Student: The target is the plant U6 snRNA-associated Sm-like protein LSm1: MNQKKIKSQPINYKEKILVWLRDGRKIIGTLRSFDHFDNVVVEGACERIIVDHYFSDIPFGLYVIRGENIMLMGELKTQELPNYMVRVSVQEIKDAKKTEIETLDLKETMRKRMEFLDCLD

The starting minibinder is: MTLEEFKAEIERLLEVAKEEGPGGYYEAKNFLINFLATHPGPSEEEIMEMAEEIEELVAEKIKELQ

The predicted pose of the binder on its target:
């Protein structure tokens, strides 16, 4: 478990942030607080799911993220998405994401085989 | 922006950061954050690996300045 990422974030309180989780989820909201273990409380949190040019923001409200689950976080300076992005329903984006994840399973399997070949444990 | 253009810009920012200190690393991280907010992120393994590398470099450079 890698816990060192959150400590490098120079983020002011009350800023809109993006938190990229180790499971691939993207949480967007306002930084409310964090502690010495890099646990983060996000106010007005939503999960942004993006597939191709489609997206949906799924609201969570007040959300606590454990620092050990954070891959990367930082200030999200843009308030709006590019004009080519199309908002869809939560069900539509979940269906699209399922298809994307099935495609990723093949790539992950190949990556694990390459790691095994490079590292003889 | 295409994935290839994204990778090229990240690599450029990282090369600059090796010579100029933590400002360049923050620029690379800010660029990645904005990319993640507007593109499907988890489907691209190289971006995930680059994100980990950028975060480690930023953390180490910040500690060196403190």
């Amino acid at each position: 478990m890698n816990q060192k990422k959150i400590k490098s974030q120079p983020i002011n309180y009350k800023e809109k942030i993006l938190v990229w989780l180790r499971d691939g989820r993207k949480i967007i909201g306002t930084l409310r607080s964090f502690d010495h273990f890099d646990n983060v409380v996000v106010e007005g949190a939503c999960e942004r799911i993006i597939v191709d040019h489609y997206f949906s923001d799924i609201p969570f409200g007040l959300y606590v993220i454990r620092g050990e689950n954070i891959m990367l976080m930082g200030e999200l300076k843009t308030q709006e998405l590019p004009n080519y992005m199309v908002r869809v329903s939560v069900q539509e984006i979940k269906d699209a994401k399922k298809t994307e994840i099935e495609t990723l399973d093949l790539k992950e399997t190949m990556r694990k085989r390459m790691e095994f070949l490079d590292c003889l444990d | 922006m295409t994935l290839e253009e994204f990778k090229a810009e990240i690599e450029r920012l990282l090369e600059v950061a090796k010579e100029e200190g933590p400002g360049g690393y923050y620029e690379a991280k800010n660029f990645l954050i904005n990319f993640l907010a507007t593109h499907p992120g988890p489907s691209e393994e190289e971006i995930m690996e680059m994100a980990e590398e950028i975060e480690e470099l930023v953390a180490e450079k910040i500690k060196e300045l403190q």

Tutor: All structures and binding effects here are computed estimates, untested by experiment.

Student: What happens with binder Glu52 to Leu and Ile62 to Val? In helix 3, Glu52 grazes target Arg22 and Met71, while Ile62 rests on target Ser8.

Tutor: The ranking hardly changes, so the start remains the running best. Leu52 settles against Met71, but Val62 has no lasting contact, and the binder shifts, loosening from target Gln9 and Pro10. Gains and losses may cancel.

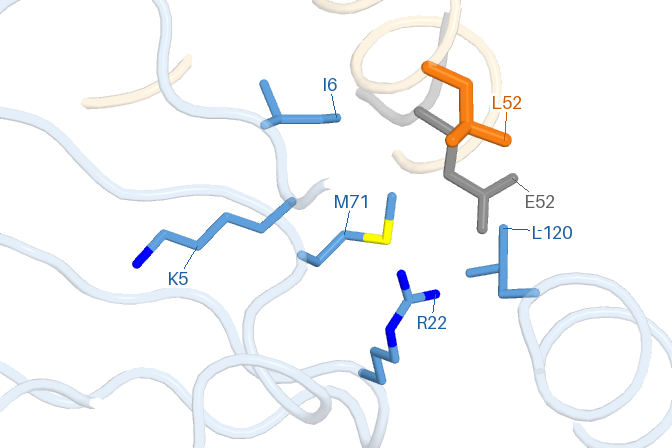
Binder Glu52 to Leu near target Arg22 and Met71, with the old side chain gray, the new one orange and target residues blue. These views use one predicted model apiece and draw its polar contacts as dashes; the text goes by what most predictions agree on, which may be fewer bonds.

Student: And Glu52 to Tyr, with Glu45 to Gln? Glu45 makes no regular target contact.

Tutor: This variant ranks about level and is set aside. Neither new side chain engages the target, and binder contacts with target Ser8 and Gln9 slip, apparently at little cost.

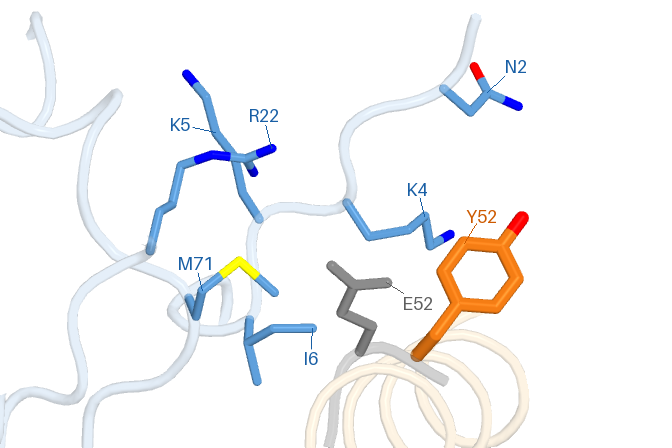
Glu52 to Tyr, with target Arg22 and Met71.

Student: What about Leu36 to Ile, Thr38 to Trp and Glu55 to Asp? In helix 2, Leu36 lies against target Leu18 and Trp20, its backbone hydrogen-bonded to target Lys26. Thr38 touches target Pro82, and Glu55 target Leu72.

Tutor: The variant is predicted to bind better and becomes the running best. Ile36 and Asp55 keep the old contacts, while Trp38 spreads across target Arg48, Phe55, Leu81, Pro82 and Met85. Its broad ring suits that largely nonpolar patch and may explain the gain, though the replacements come together.

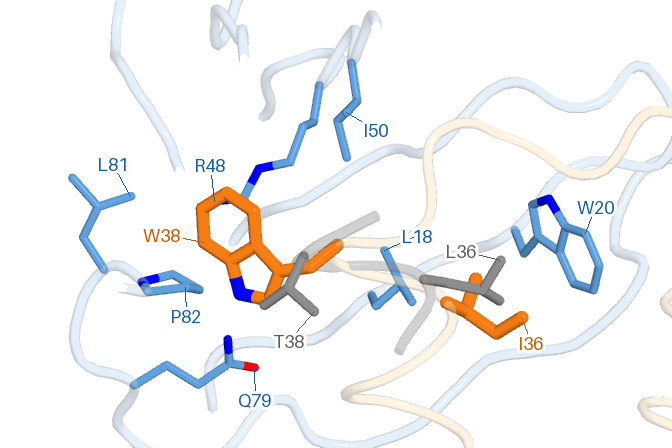
Thr38 to Trp and Leu36 to Ile, with target Leu18, Trp20, Arg48, Leu81 and Pro82.

Student: From those same contacts, how do Ile36 to Trp, Trp38 to Asp and Asp55 to Tyr fare?

Tutor: They rank far lower, with no reliable placement on the target. Trp36 could crowd its site, and Asp38 puts a charge where a ring covered nonpolar surface, but the blame cannot be assigned.

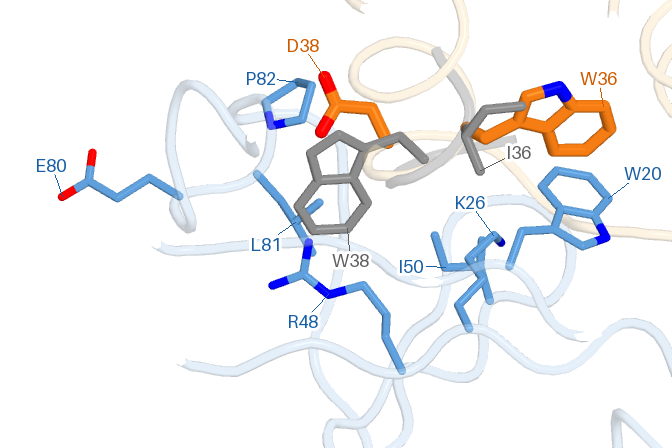
Trp38 to Asp and Ile36 to Trp, with target Trp20, Arg48, Leu81 and Pro82.

Student: Consider Ile36 to Asn, Ala37 to Asp and Pro40 to Thr. Ala37's backbone hydrogen-bonds to target Arg48, and Pro40, in the following loop, leans on target Ile50.

Tutor: These are expected to hurt badly, and the binding arrangement becomes uncertain. All make the binder more polar, and burying polar groups against hydrophobic surface is plausibly costly.

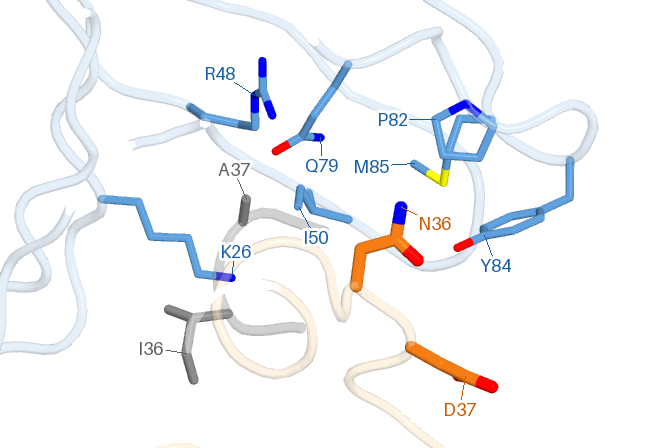
Ile36 to Asn and Ala37 to Asp, overlaid on the earlier design's pose, with target Lys26, Arg48 and Ile50.

Student: How about Thr2 to Ser, Trp38 to Thr and Pro42 to Phe? Only Trp38 steadily touches the target, around Phe55 and Pro82.

Tutor: That variant ranks lower. Thr38 reaches only target Leu81, while Ser2 and Phe42 stay unengaged. Losing the ring's coverage is the likeliest cause.

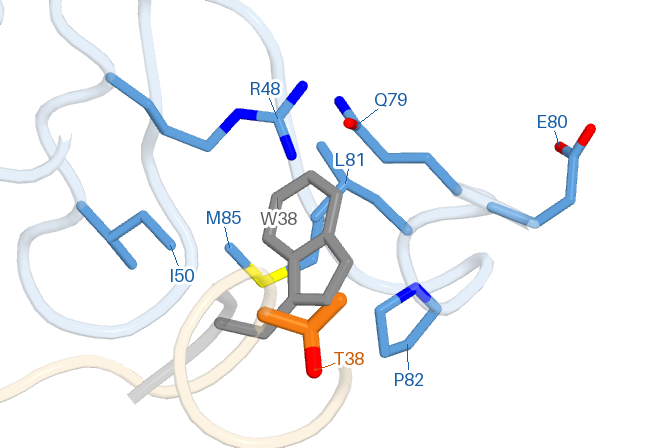
Trp38 to Thr, with target Arg48, Leu81, Pro82 and Met85.

Student: What of Lys29 to Leu, Ile36 to Thr and Pro40 to Phe? Lys29 hydrogen-bonds to the target's Met73 backbone, Ile36 sits on target Leu18 and Trp20, and Pro40 on target Ile50.

Tutor: Predicted binding is far worse, with no dependable docking. Leucine cannot supply lysine's side-chain hydrogen bond, threonine offers less nonpolar surface, and phenylalanine frees the loop while adding bulk. Any could contribute.

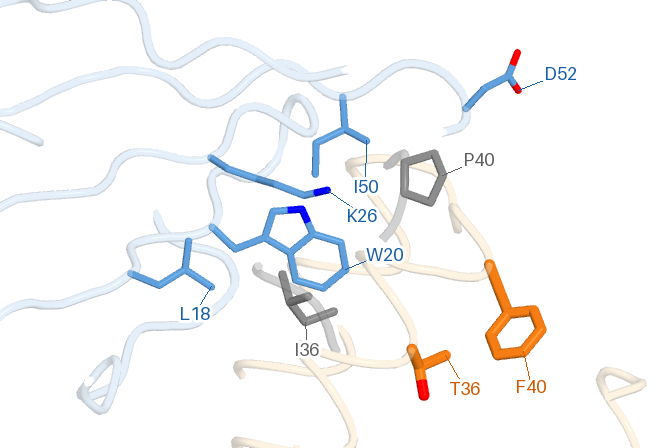
Pro40 to Phe and Ile36 to Thr, overlaid on the earlier design's pose, with target Leu18, Trp20 and Ile50.

Student: And His39 to Met alone? This loop residue hydrogen-bonds through its backbone to target Lys26.

Tutor: It is expected to hurt. Met39 keeps that bond and reaches target Trp20, but the binder moves: its Ile36 leaves target Leu18, its Met48 leaves Trp20, and its Glu52 loses a salt bridge to target Arg22. The new contact seems to displace more useful ones.

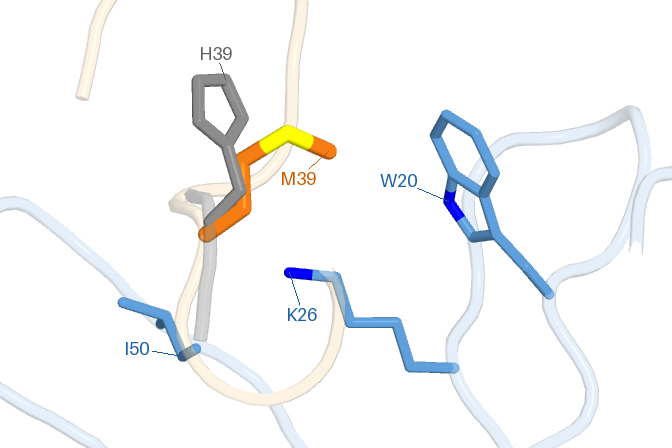
His39 to Met, with target Trp20, Lys26 and Ile50.

Student: What about His39 to Ser with Ile47 to Leu? Ile47, in helix 3, only brushes target Trp20.

Tutor: The pair ranks higher and is carried forward. Ser39 preserves the backbone bond to Lys26, and Leu47 now lies against Trp20, although binder contacts with target Ile50 and Arg22 lapse. Leucine's shape may fit the ring better, or a small residue may suit the loop.

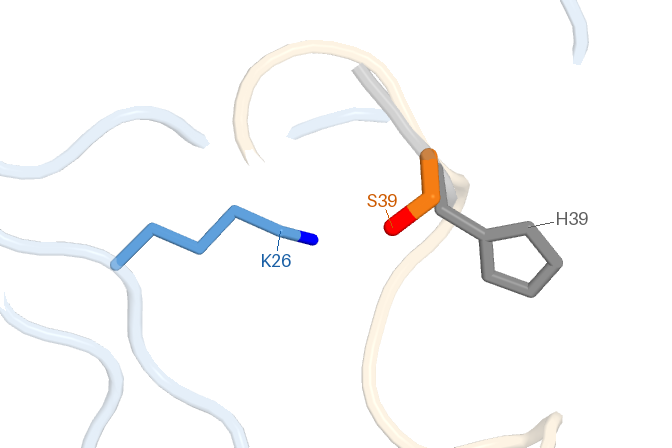
His39 to Ser, with target Lys26.

Student: Suppose we take Glu52 to Val and Asp55 to Ser. They currently touch target Met71 and Leu72, respectively.

Tutor: This variant is predicted to bind worse. Both contacts survive, but binder Lys29 loses its bond to the target's Met73 backbone and binder Leu47 leaves target Trp20. Valine and serine favor helices only weakly, so helix 3 may sit less well.

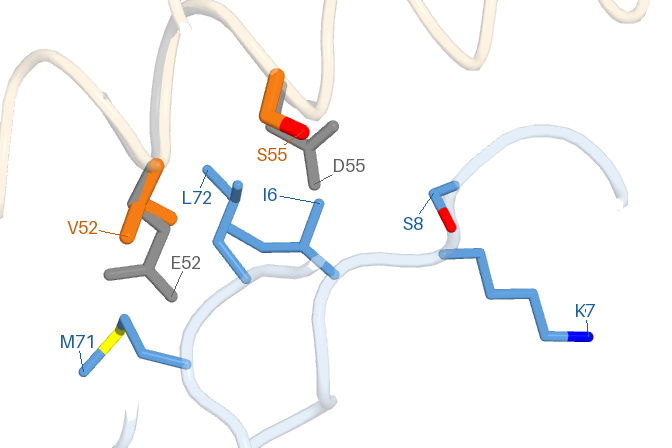
Glu52 to Val and Asp55 to Ser, with target Met71 and Leu72.

Student: How do Gly23 to Glu and Ile33 to Ala do? Both are in helix 2, with Gly23 off the interface and Ile33 against target Leu18, Gly74 and Leu76.

Tutor: They are expected to help, giving a new running best. Ala33 keeps Leu18 and Gly74, and binder Asn30 gains a hydrogen bond to the target's Glu75 backbone, though Lys29 loses its bond to Met73. A smaller side chain may let the helix nestle closer. Glu23 makes no contact but could steady the helix.

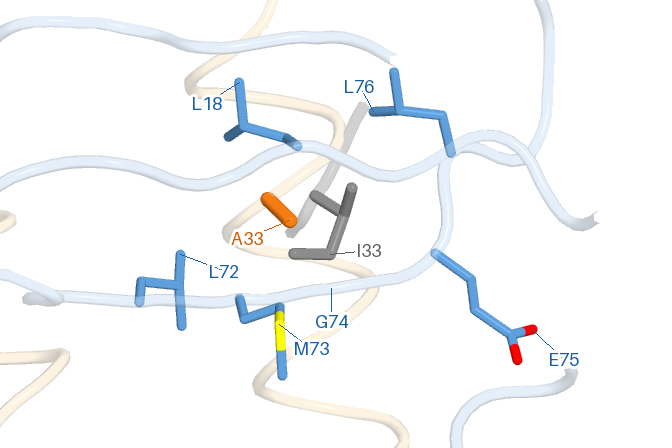
Ile33 to Ala, with target Leu18, Gly74, Glu75 and Leu76.

Student: Then Ala33 to Val and Trp38 to Tyr? Ala33 faces target Leu18 and Gly74, and Trp38 still covers the patch around target Phe55.

Tutor: Together they rank lower. Tyr38 holds Leu81 and Pro82 but misses Arg48, Phe55 and Met85. Val33 keeps its neighbors, yet binder Asn30 and Asn34 lose their bonds to the target's Glu75 backbone. Both the smaller ring and the added bulk at 33 may matter.

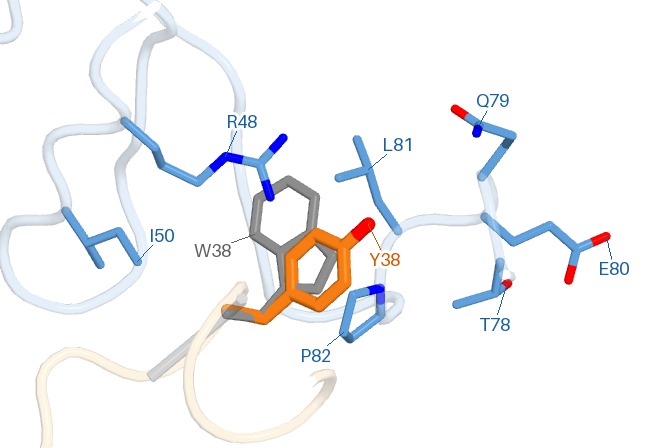
Trp38 to Tyr, with target Arg48, Leu81 and Pro82.

Student: What does Pro42 to Glu do? This loop proline now touches target Glu100 and Leu104.

Tutor: The variant is predicted to bind better and becomes the running best. Glu42 has no persistent target contact, and target Lys26 loses both a backbone bond from binder Ile36 and a salt bridge with binder Glu44. The contacts do not explain this gain.

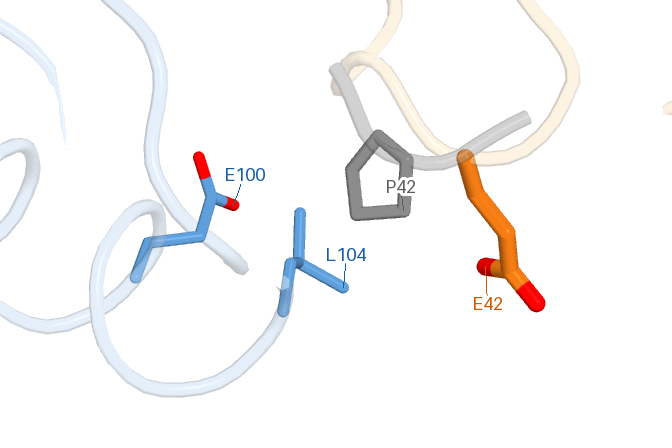
Pro42 to Glu, with target Glu100 and Leu104.

Student: And Pro22 to Leu, Lys29 to Arg and Pro40 to Asn? Pro22 is off the interface, Lys29 hydrogen-bonds to target Gln9 and touches target Leu72, and Pro40 skims target Ile50 and Asp52.

Tutor: The ranking falls steeply. Arg29 touches Gln9 without the bond, Asn40 makes only glancing contacts, and Leu22 makes none. Binder Tyr26 and Asn30 also lose bonds to target Ser8 and Gln9, suggesting that keeping a positive charge is not enough to hold this network.

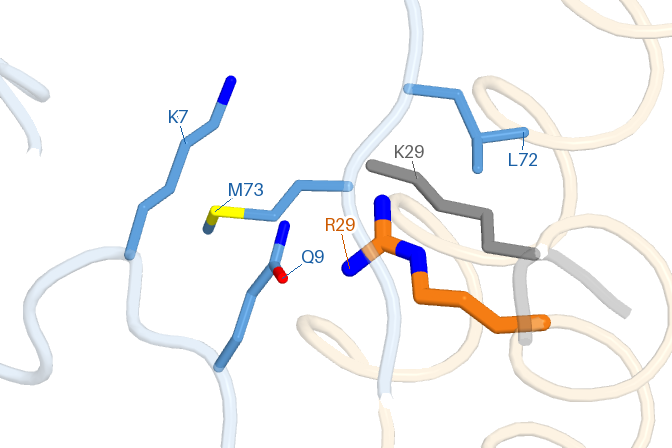
Lys29 to Arg, with target Gln9, Leu72 and Met73.

Student: What about Lys29 to Pro, Pro40 to Met and Glu44 to Arg? Besides those Lys29 and Pro40 contacts, Glu44 rests on target Trp20.

Tutor: Again, predicted binding is far worse. Pro29 scarcely reaches target Leu72 and Met73, Met40 meets target Asp52, and Arg44 bonds to the backbone of target Arg22 and Asp23. Binder Tyr26 loses its Ser8 bond, and binder Glu52 its Arg22 salt bridge. Proline may distort helix 2, besides forfeiting the Gln9 bond.

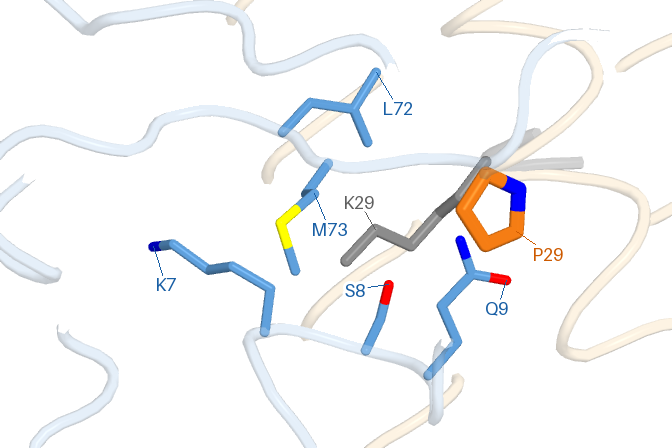
Lys29 to Pro, with target Ser8, Gln9 and Leu72.

Student: Does Val58 to Ile matter? Val58 sits at the fringe of target Ser8.

Tutor: The ranking is essentially unchanged, so valine stays. Ile58 is just as marginal, and its extra carbon apparently finds nothing to fill.

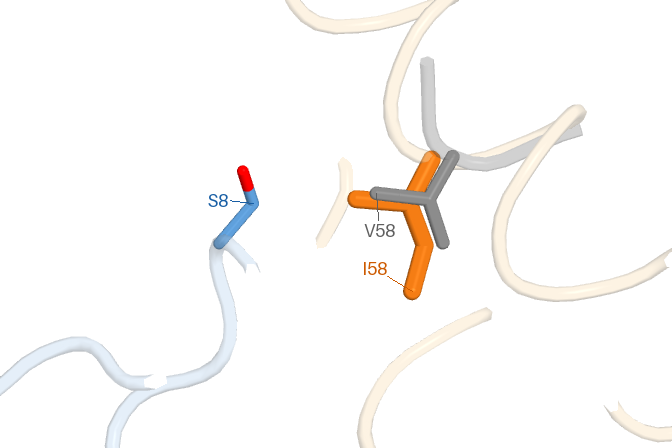
Val58 to Ile, with target Ser8.

Student: How about Pro40 to Asn with Asp55 to Arg? Pro40 skims target Ile50 and Asp52, and Asp55 lightly touches target Lys7 and Met71.

Tutor: These are expected to hurt. Asn40 remains peripheral. Arg55 bonds to the backbone of target Ile70 and Met71 but approaches target Arg22, where like charges may repel. Binder Tyr26 and Asn30 again lose their bonds to Ser8 and Gln9.

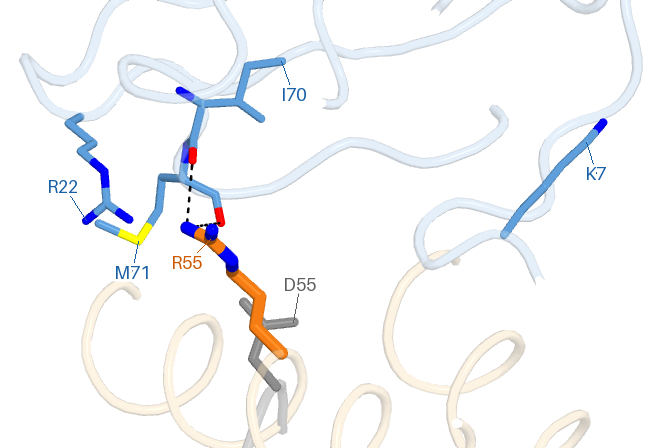
Asp55 to Arg, with target Lys7, Arg22, Ile70 and Met71.

Student: And Leu32 to Phe? Leu32, in helix 2, sits against target Leu72.

Tutor: No real change is predicted, and leucine is kept. Phe32 adds target Trp20, but binder Glu44 leaves that ring and binder Lys29 leaves Leu72. It looks like an even trade.

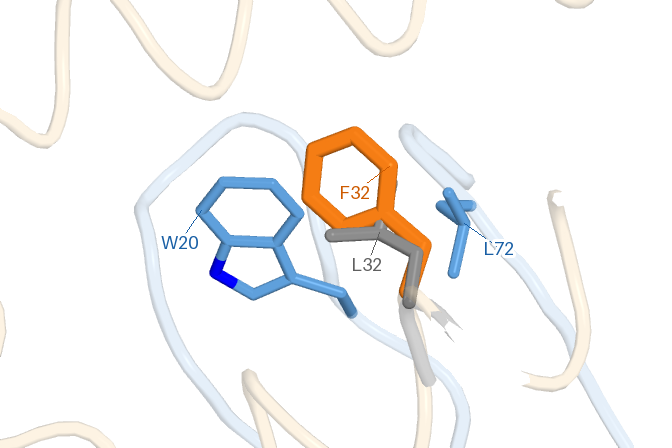
Leu32 to Phe, with target Trp20 and Leu72.

Student: What about Ala37 to Arg, where the backbone bonds to target Arg48?

Tutor: It ranks far lower. Arg37 reaches target Ile28 and Leu76 and bonds to the target's Thr78 backbone, but the Arg48 bond gives way to a close approach of positive charges. Bulk and repulsion probably outweigh the new contacts.

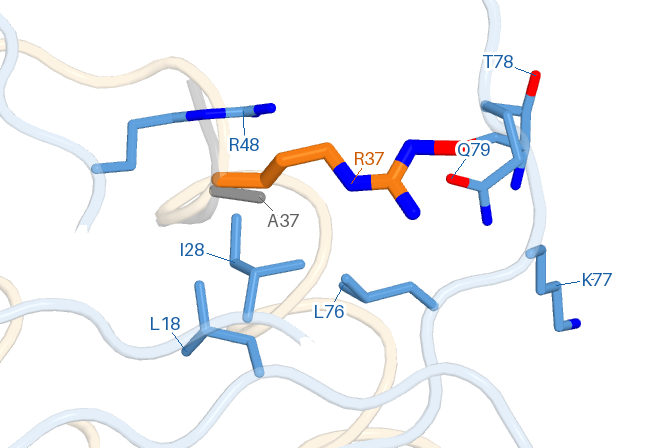
Ala37 to Arg, with target Ile28, Arg48, Leu76 and Thr78.

Student: Which design comes out best overall?

Tutor: The one carrying Gly23 to Glu, Ile33 to Ala, Leu36 to Ile, Thr38 to Trp, His39 to Ser, Pro42 to Glu, Ile47 to Leu and Glu55 to Asp. It ranks far higher than the start, with a confidently modeled interface: MTLEEFKAEIERLLEVAKEEGPEGYYEAKNFLANFIAWSPGESEEELMEMAEEIDELVAEKIKELQ

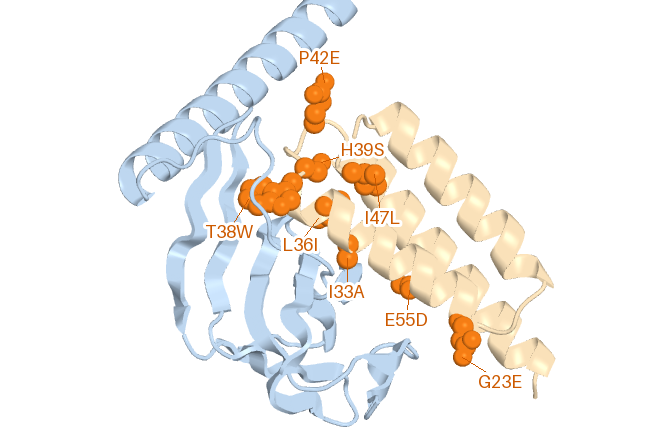
The final complex, with the target pale blue, the binder pale orange and side chains differing from the start as orange spheres.

Student: So what does this target want from a binder?

Tutor: The predictions favor a close-fitting helix 2. That means tryptophan at 38 over the target's Phe55 and Pro82 patch, a branched hydrocarbon at 36 against target Leu18 and Trp20, and alanine at 33 and 37. Binder Tyr26, Lys29, Asn30 and Asn34 supply hydrogen bonds around target Ser8, Gln9 and Glu75.

In the loop, they favor Ser39, Pro40 and Glu42. From helix 3, nonpolar Leu47 and Met48 cover target Trp20. Positions 32 and 58 tolerate the larger hydrophobic residues tried, without benefit.

The predictions disfavor methionine at 39 and arginine at 37. Variants that replace Lys29 or Pro40, make 36 polar or very large, shrink Trp38 or put a positive charge near target Arg22 also rank lower, although those replacements appear only in combination.